Biochemist: This site on the Clostridia toxin YoeB mixes nonpolar side chains with lysines, an arginine and an aspartate. A binder has to cover the greasy parts without stranding charges away from water.

The target sequence is: MKLEYENPSVEKHFNDFNLMNRKIGKDLTRTTKKRHDQLKAAVNFSIYLSTGLGKPHPLYGNLKGCYWISITGNVRLVVEPDAENLDPASLKKCDSVIIKGVMDYHGQKHEWLIP

The starting minibinder, 66 residues long, is: QTIAEELSKFDEDGLDILVGYLDEDEEAFYSKFSPESVKKAKEAFKKYKEEGLTVDELLELLEAAQ

Computed backbone of the complex, before any changes:
Amino acid sequence: MKLEYENPSVEKHFNDFNLMNRKIGKDLTRTTKKRHDQLKAAVNFSIYLSTGLGKPHPLYGNLKGCYWISITGNVRLVVEPDAENLDPASLKKCDSVIIKGVMDYHGQKHEWLIP
Amino acid sequence: QTIAEELSKFDEDGLDILVGYLDEDEEAFYSKFSPESVKKAKEAFKKYKEEGLTVDELLELLEAAQ
Repeated sequence: MKLEYENPSVEKHFNDFNLMNRKIGKDLTRTTKKRHDQLKAAVNFSIYLSTGLGKPHPLYGNLKGCYWISITGNVRLVVEPDAENLDPASLKKCDSVIIKGVMDYHGQKHEWLIP
Repeated sequence: QTIAEELSKFDEDGLDILVGYLDEDEEAFYSKFSPESVKKAKEAFKKYKEEGLTVDELLELLEAAQ
């Protein structure tokens, strides 16, 4: 799929994995790059979901319309499929995704690691 | 339903990228298939990488392994 980025800070880190490595460490960067490349490999969002890679999970509330994708047990890649809605028919036509960032969460709290 | 069917949904460039990462422990992907087919698929992925097989040759190995 085509990958877009929420803002210039997110784009900068995903275009320079040495910079990402300095910010979040090599282990998180390696898996984040893997998830990024796996999203790029799928021709639409429905195909990505069918793989189960990263146990993608829809989000609600303030992040409604987004999915999180596992990096580690506490760290997630947050993405928004560029689609009208999250219905199966819309996701089969979805060939673009917006990378919103990398989030770390503990219990009910969450913090953006990227941007 | 099979690993070959799942991977056939990708184009050649996407499949090459994906298979490069399936050498790693991706339990969420592998748990959908029988342990026997997973073992054979992992052998096919290693052969693909080590011997420089084409994507078509890899898919043939996966089909034969089902």

How do they meet?

Structural biologist: Both the structures and the changes in binding come from computation, not measurement. I'll label target residues as such; all others are the binder's. F10 lies against target A41, A42, I47 and T51, while F29 covers target T51 and L53. I17 and Y21 meet the helix carrying target D37, and E26 forms salt bridges with target K34 and R35.

Biochemist: What do Y21H and K32R together do to affinity?

Structural biologist: They lower predicted affinity, so the starting design remains the current lead. Y21, in helix 2, hydrogen-bonds to target K33 and D37, and K32, in helix 3, to the backbone of target S50 and T51. The variant cannot be placed reliably. Histidine may lack tyrosine's reach, but either replacement could be responsible.

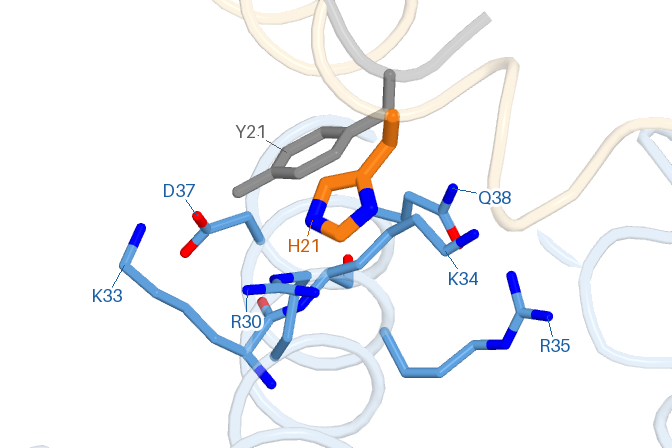
Y21H overlaid on the earlier pose, with the old side chain gray, the new one orange, and target residues including K33, K34 and D37 blue. The close-ups each come from a single predicted structure, whose polar contacts are dashed; the description keeps to bonds found in a majority of the models.

Biochemist: Would A28G be preferred over the current lead?

Structural biologist: Yes, it is predicted to bind far better, and it carries forward. A28, in helix 3, rests against target K55, whereas glycine only grazes target T51, G52 and K55. Next door, E27 gains a salt bridge to target K55. Removing the methyl group may let this end of the helix settle more comfortably against the target loop.

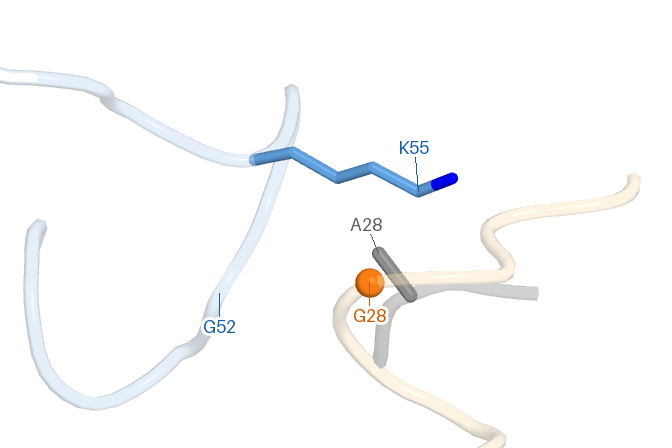
A28G beside target G52 and K55.

Biochemist: Do E6N, Y21H and K32Y make the association less stable?

Structural biologist: Yes, much less stable in the prediction, so they are dropped. In the current lead, E6 of helix 1 and K32 hydrogen-bond to target S50 and T51, and Y21 to target D37. No dependable arrangement emerges for the variant. Disturbing both polar regions at once may be too costly.

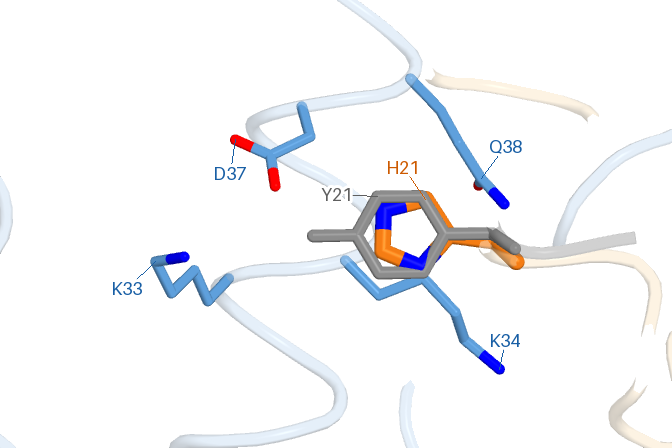
Y21H with target K33, K34, D37 and Q38.

Biochemist: How do G14N and L22V affect affinity?

Structural biologist: Computed affinity falls sharply. G14 and L22, both in helix 2, only brush target A41 and L53, respectively, and the variant's placement is uncertain. Such light contacts don't explain the loss. Asparagine might crowd a close approach, or valine might weaken the helix.

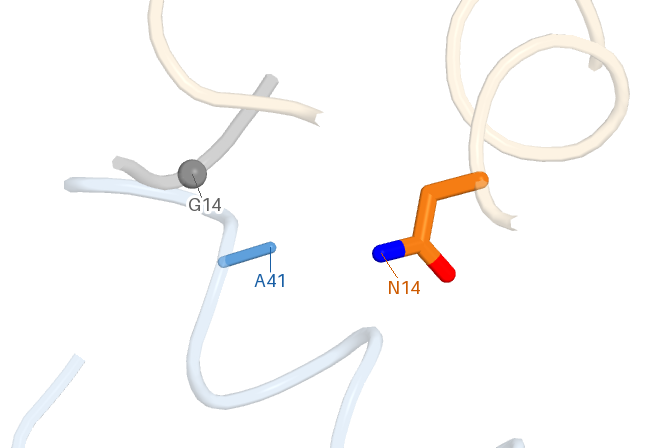
G14N superimposed on the earlier pose, near target A41.

Biochemist: Would a variant with L18I and V55S be favored?

Structural biologist: Yes, it is expected to bind better and becomes the current lead. In helix 2, L18 skims target Q38 and L53, while isoleucine sits against target Q38 and A41. Branching nearer the backbone may fill that space better. Position 55, in helix 5, has no lasting target contact before or after, but the replacements arrive together, so neither can claim the gain.

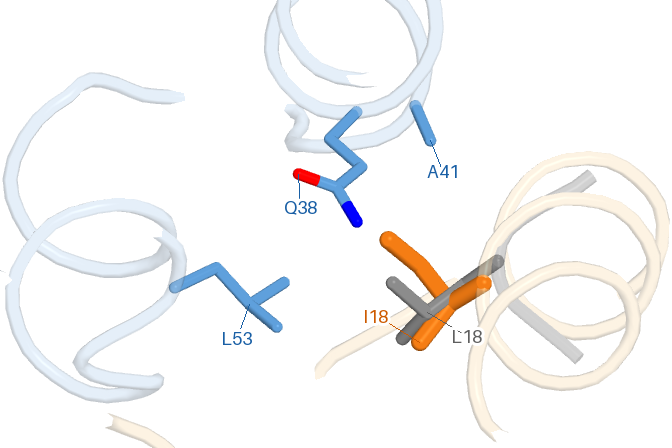
L18I among target Q38, A41 and L53.

Biochemist: Do E6I, E26D and S37L destabilize the complex?

Structural biologist: Yes, the modelled complex is less stable. I6 still touches target T51 but gives up glutamate's hydrogen bonds, and K32 loses its bond to the target T51 backbone. The shorter loop residue D26 keeps the salt bridges to target K34 and R35 but loses the hydrogen bond to target Q38. Binder position 37, in helix 4, stays off the interface. The missing hydrogen bonds may matter, though no replacement is isolated.

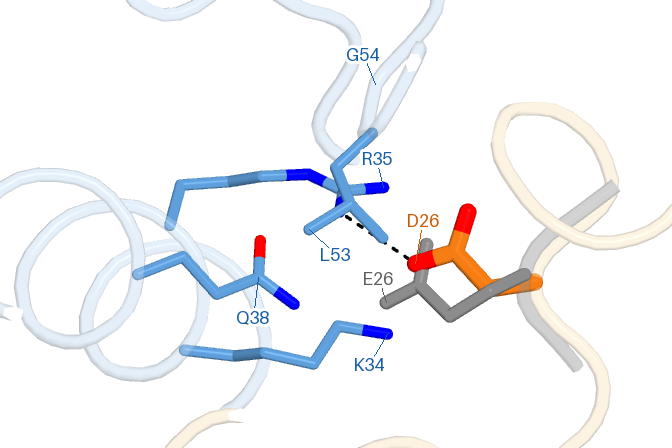
E26D facing target K34, R35, Q38 and L53.

Biochemist: What happens to affinity with E6S, D25T and E26L?

Structural biologist: It drops steeply in the prediction. The variant has no trustworthy pose. D25 scarcely meets target K34, but E26 pairs with target K34 and R35, which leucine cannot do. Losing that charge complementarity is a plausible cause, although serine at 6 may also fall short of target S50 and T51.

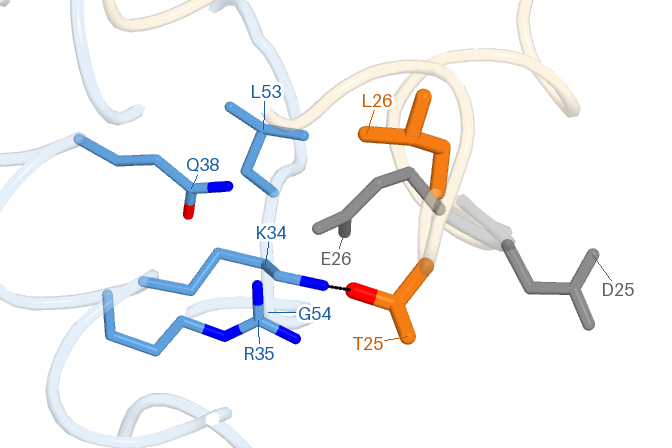
E26L and D25T near target K34, R35, Q38 and L53.

Biochemist: Would E6D with F29W engage the target better than the current lead?

Structural biologist: No, the current lead is predicted to bind far better. D6 hardly reaches target S50 and loses glutamate's hydrogen bonds. W29 covers target T51 and L53 just as F29 does from helix 3, though its larger ring may fit less well. Either could contribute.

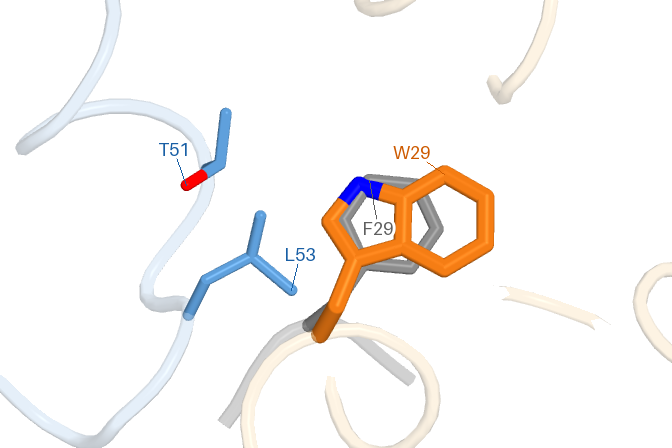
F29W against target T51 and L53.

Biochemist: Is the association less stable with E6I, G20K and K32Q?

Structural biologist: No, it is computed to be more stable, and all three carry forward. I6 gives up hydrogen bonding but still lies against target S50 and T51. Q32 keeps the backbone hydrogen bond to target T51, losing that to target S50, and position 20 in helix 2 makes no persistent contact either way. These contacts don't explain the gain. E6I also appears in an earlier, poorer variant, so the accompanying replacements seem to matter.

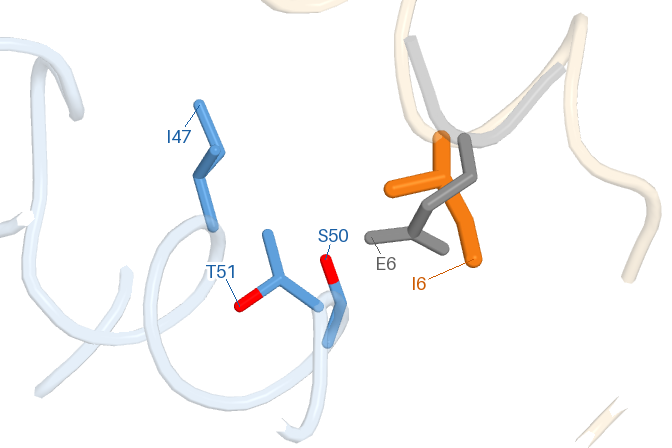
E6I alongside target I47, S50 and T51.

Biochemist: What does K9Q do to affinity?

Structural biologist: Nothing meaningful; predicted affinity holds steady, and K9 stays. Either side chain leans on target I47 from helix 1, suggesting that the charge is dispensable. Elsewhere, E26 loses its hydrogen bond to target Q38 and F29 its contact with target L53, without evident cost.

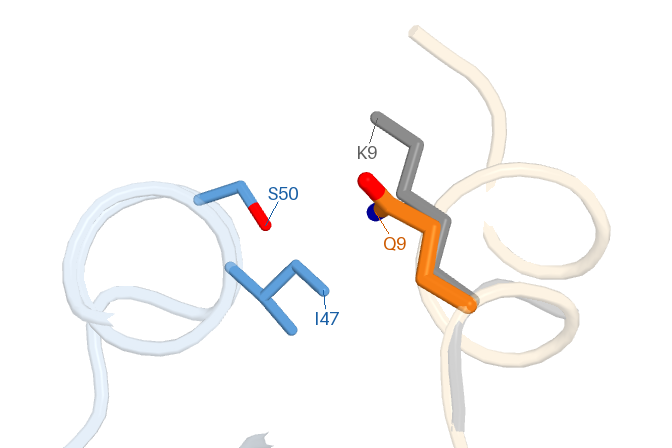
K9Q near target I47 and S50.

Biochemist: Would F29R be preferred for engaging the target?

Structural biologist: No, its expected binding is far weaker. The ring covering target T51 and L53 is gone, and no convincing pose remains. A flexible, positive side chain probably makes a poor cover for this nonpolar patch, especially with target R35 and K55 nearby.

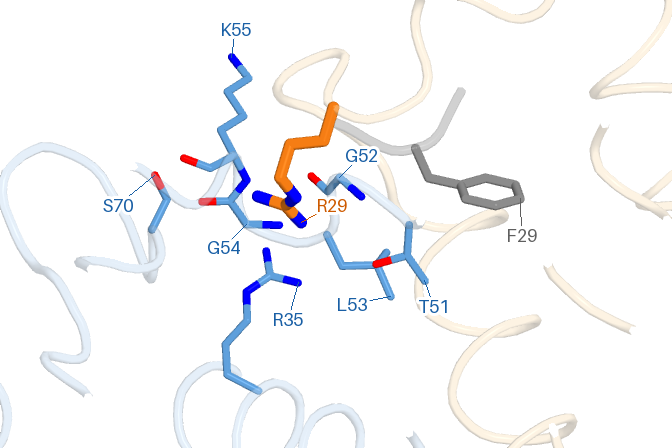
F29R overlaid on the earlier pose, with target R35, T51, L53 and K55.

Biochemist: Does E27P loosen the association?

Structural biologist: No, the modelled association becomes more stable, making this the current lead. The salt bridge from E27 to target K55 gives way to proline resting against that lysine. Proline often suits the start of a helix and may steady helix 3, while an exposed salt bridge can be worth little in water.

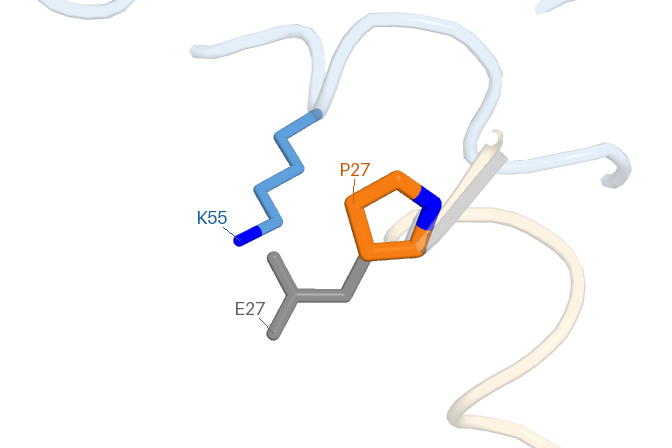
E27P beside target K55.

Biochemist: How does affinity respond to K9Q, I17T and D56K?

Structural biologist: It is predicted to stay about level, so none is kept. Q9 still touches target I47 and adds a hydrogen bond to target S50, while E26 loses its bond to target Q38. In helix 2, T17 preserves isoleucine's contacts with target D37 and A41, perhaps because both branch alike. Position 56 remains outside the interface.

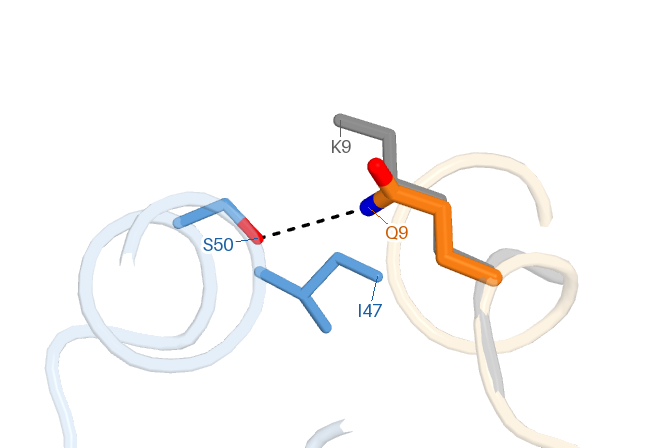
K9Q with target I47 and S50.

Biochemist: Would D56K alone be preferred over the current lead?

Structural biologist: No, neither is expected to bind better, and D56 stays. This helix 5 position has no consistent target contact with either side chain, which probably explains why reversing its charge matters so little.

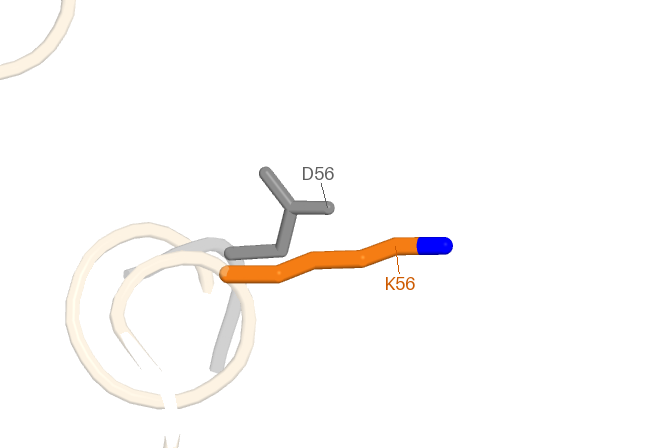
D56K, with no target residue close enough to draw.

Biochemist: Do K9Y and G28T make the complex less stable?

Structural biologist: Yes, computed stability falls greatly. Y9 keeps the contact with target I47. Unlike glycine, T28 presses on target G54 and K55 and hydrogen-bonds to the target G54 backbone, and D25 gains a backbone hydrogen bond with target K34. However, I6 parts from target S50, P27 parts from target K55, and E24 loses its salt bridge to target K34. Added bulk at either position may shift the binder, so new contacts need not mean a better fit.

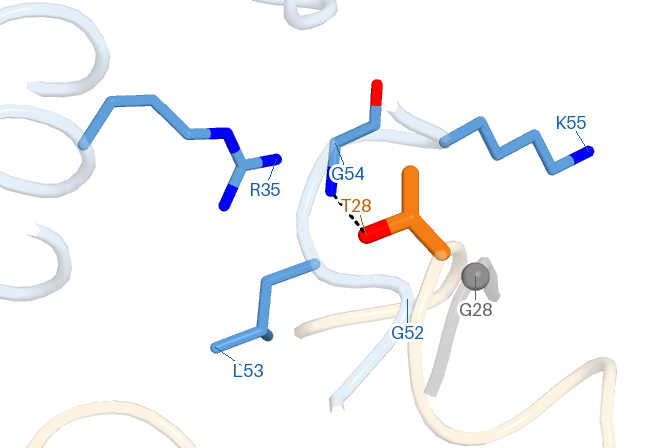
G28T near target G52, L53, G54 and K55.

Biochemist: What is the effect of I18K on affinity?

Structural biologist: A large predicted loss. I18 nestles against target Q38 and A41, whereas the lysine variant finds no reliable placement. It probably puts a charge where a compact hydrocarbon fits, paying to shed water with little in return.

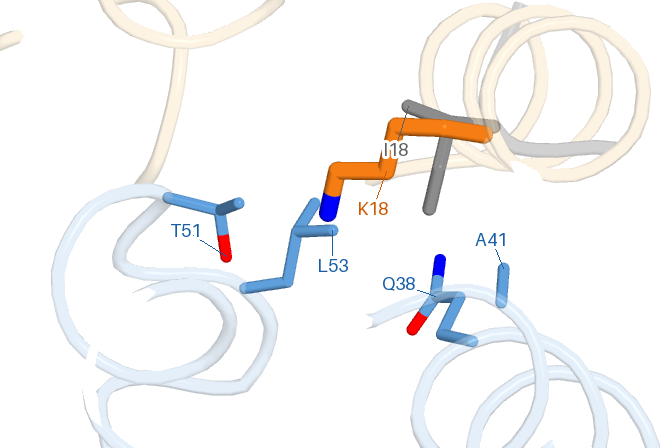
I18K superimposed on the earlier pose, among target Q38, A41, T51 and L53.

Biochemist: Would Y21R with F29Y be favored?

Structural biologist: No, the current lead has far better modelled binding. Its Y21 lies along target K34 and hydrogen-bonds to target D37, and F29 covers target T51 and L53; the variant's pose is unresolved. Arginine may be repelled by the target's lysines, or the added hydroxyl at 29 may be buried without a partner.

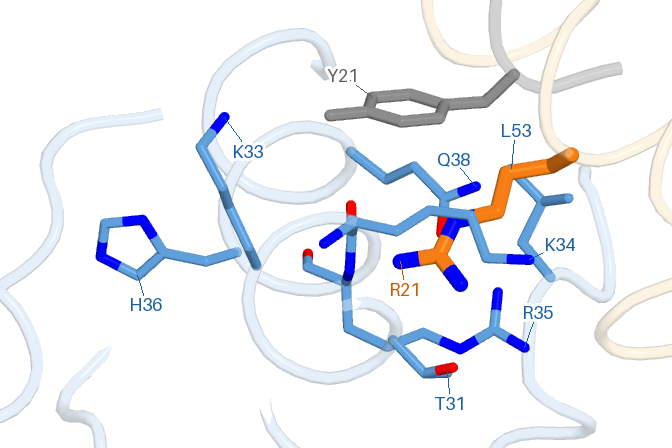
Y21R overlaid on the earlier pose, near target K33, K34, R35 and Q38.

Biochemist: Do K9I, I17V and G28V weaken the association?

Structural biologist: Yes, it is predicted to be much weaker. K9 normally meets target I47, I17 meets target D37 and A41, and G28 just skirts the target loop, but the variant cannot be positioned with confidence. Crowding at 28 would fit the alanine and threonine results, though neither valine nor threonine is tested there alone.

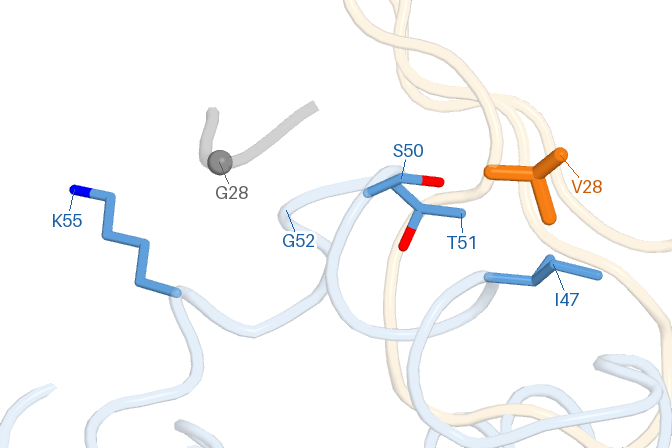
G28V superimposed on the earlier pose, with target T51, G52 and K55.

Biochemist: Which design comes out best overall?

Structural biologist: The one carrying E6I, L18I, G20K, E27P, A28G, K32Q and V55S. It is predicted to bind far better than the start, with a confidently modelled interface.

Its sequence is: QTIAEILSKFDEDGLDIIVKYLDEDEPGFYSQFSPESVKKAKEAFKKYKEEGLTSDELLELLEAAQ

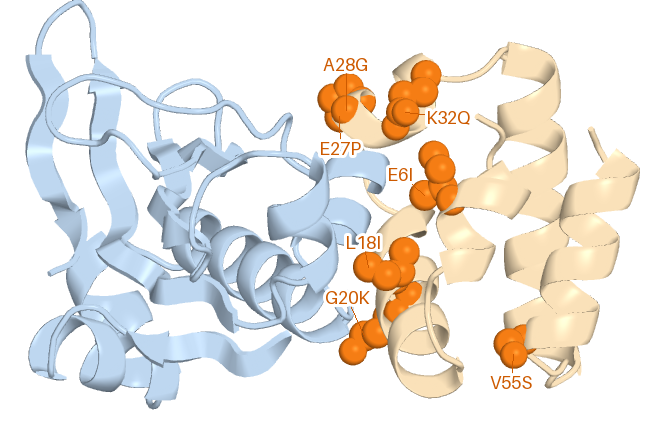
The final complex, with the target pale blue, the binder pale orange and side chains that differ from the start as orange spheres.

Biochemist: So what does this target want from a binder?

Structural biologist: The predictions favor a nonpolar center, with phenylalanine at 29 over target T51 and L53 and isoleucine at 18 against target Q38 and A41. I6, F10 and I17 extend that surface, although F10 is never varied. Beside target K55 they favor proline at 27 and glycine at 28, each a gain on its own.

At the polar rim, the favored design offers acidic E24 to target K34, E26 to target K34 and R35, tyrosine at 21 to target D37, and a hydrogen-bond donor at 32 to the target T51 backbone. None of these is tested singly, so they are less certain. Position 9 tolerates glutamine, and position 56 either charge.

The predictions argue most clearly against positive charge at 18 or 29, and more tentatively against bulk at 28 or giving up Y21 or the acid at 26.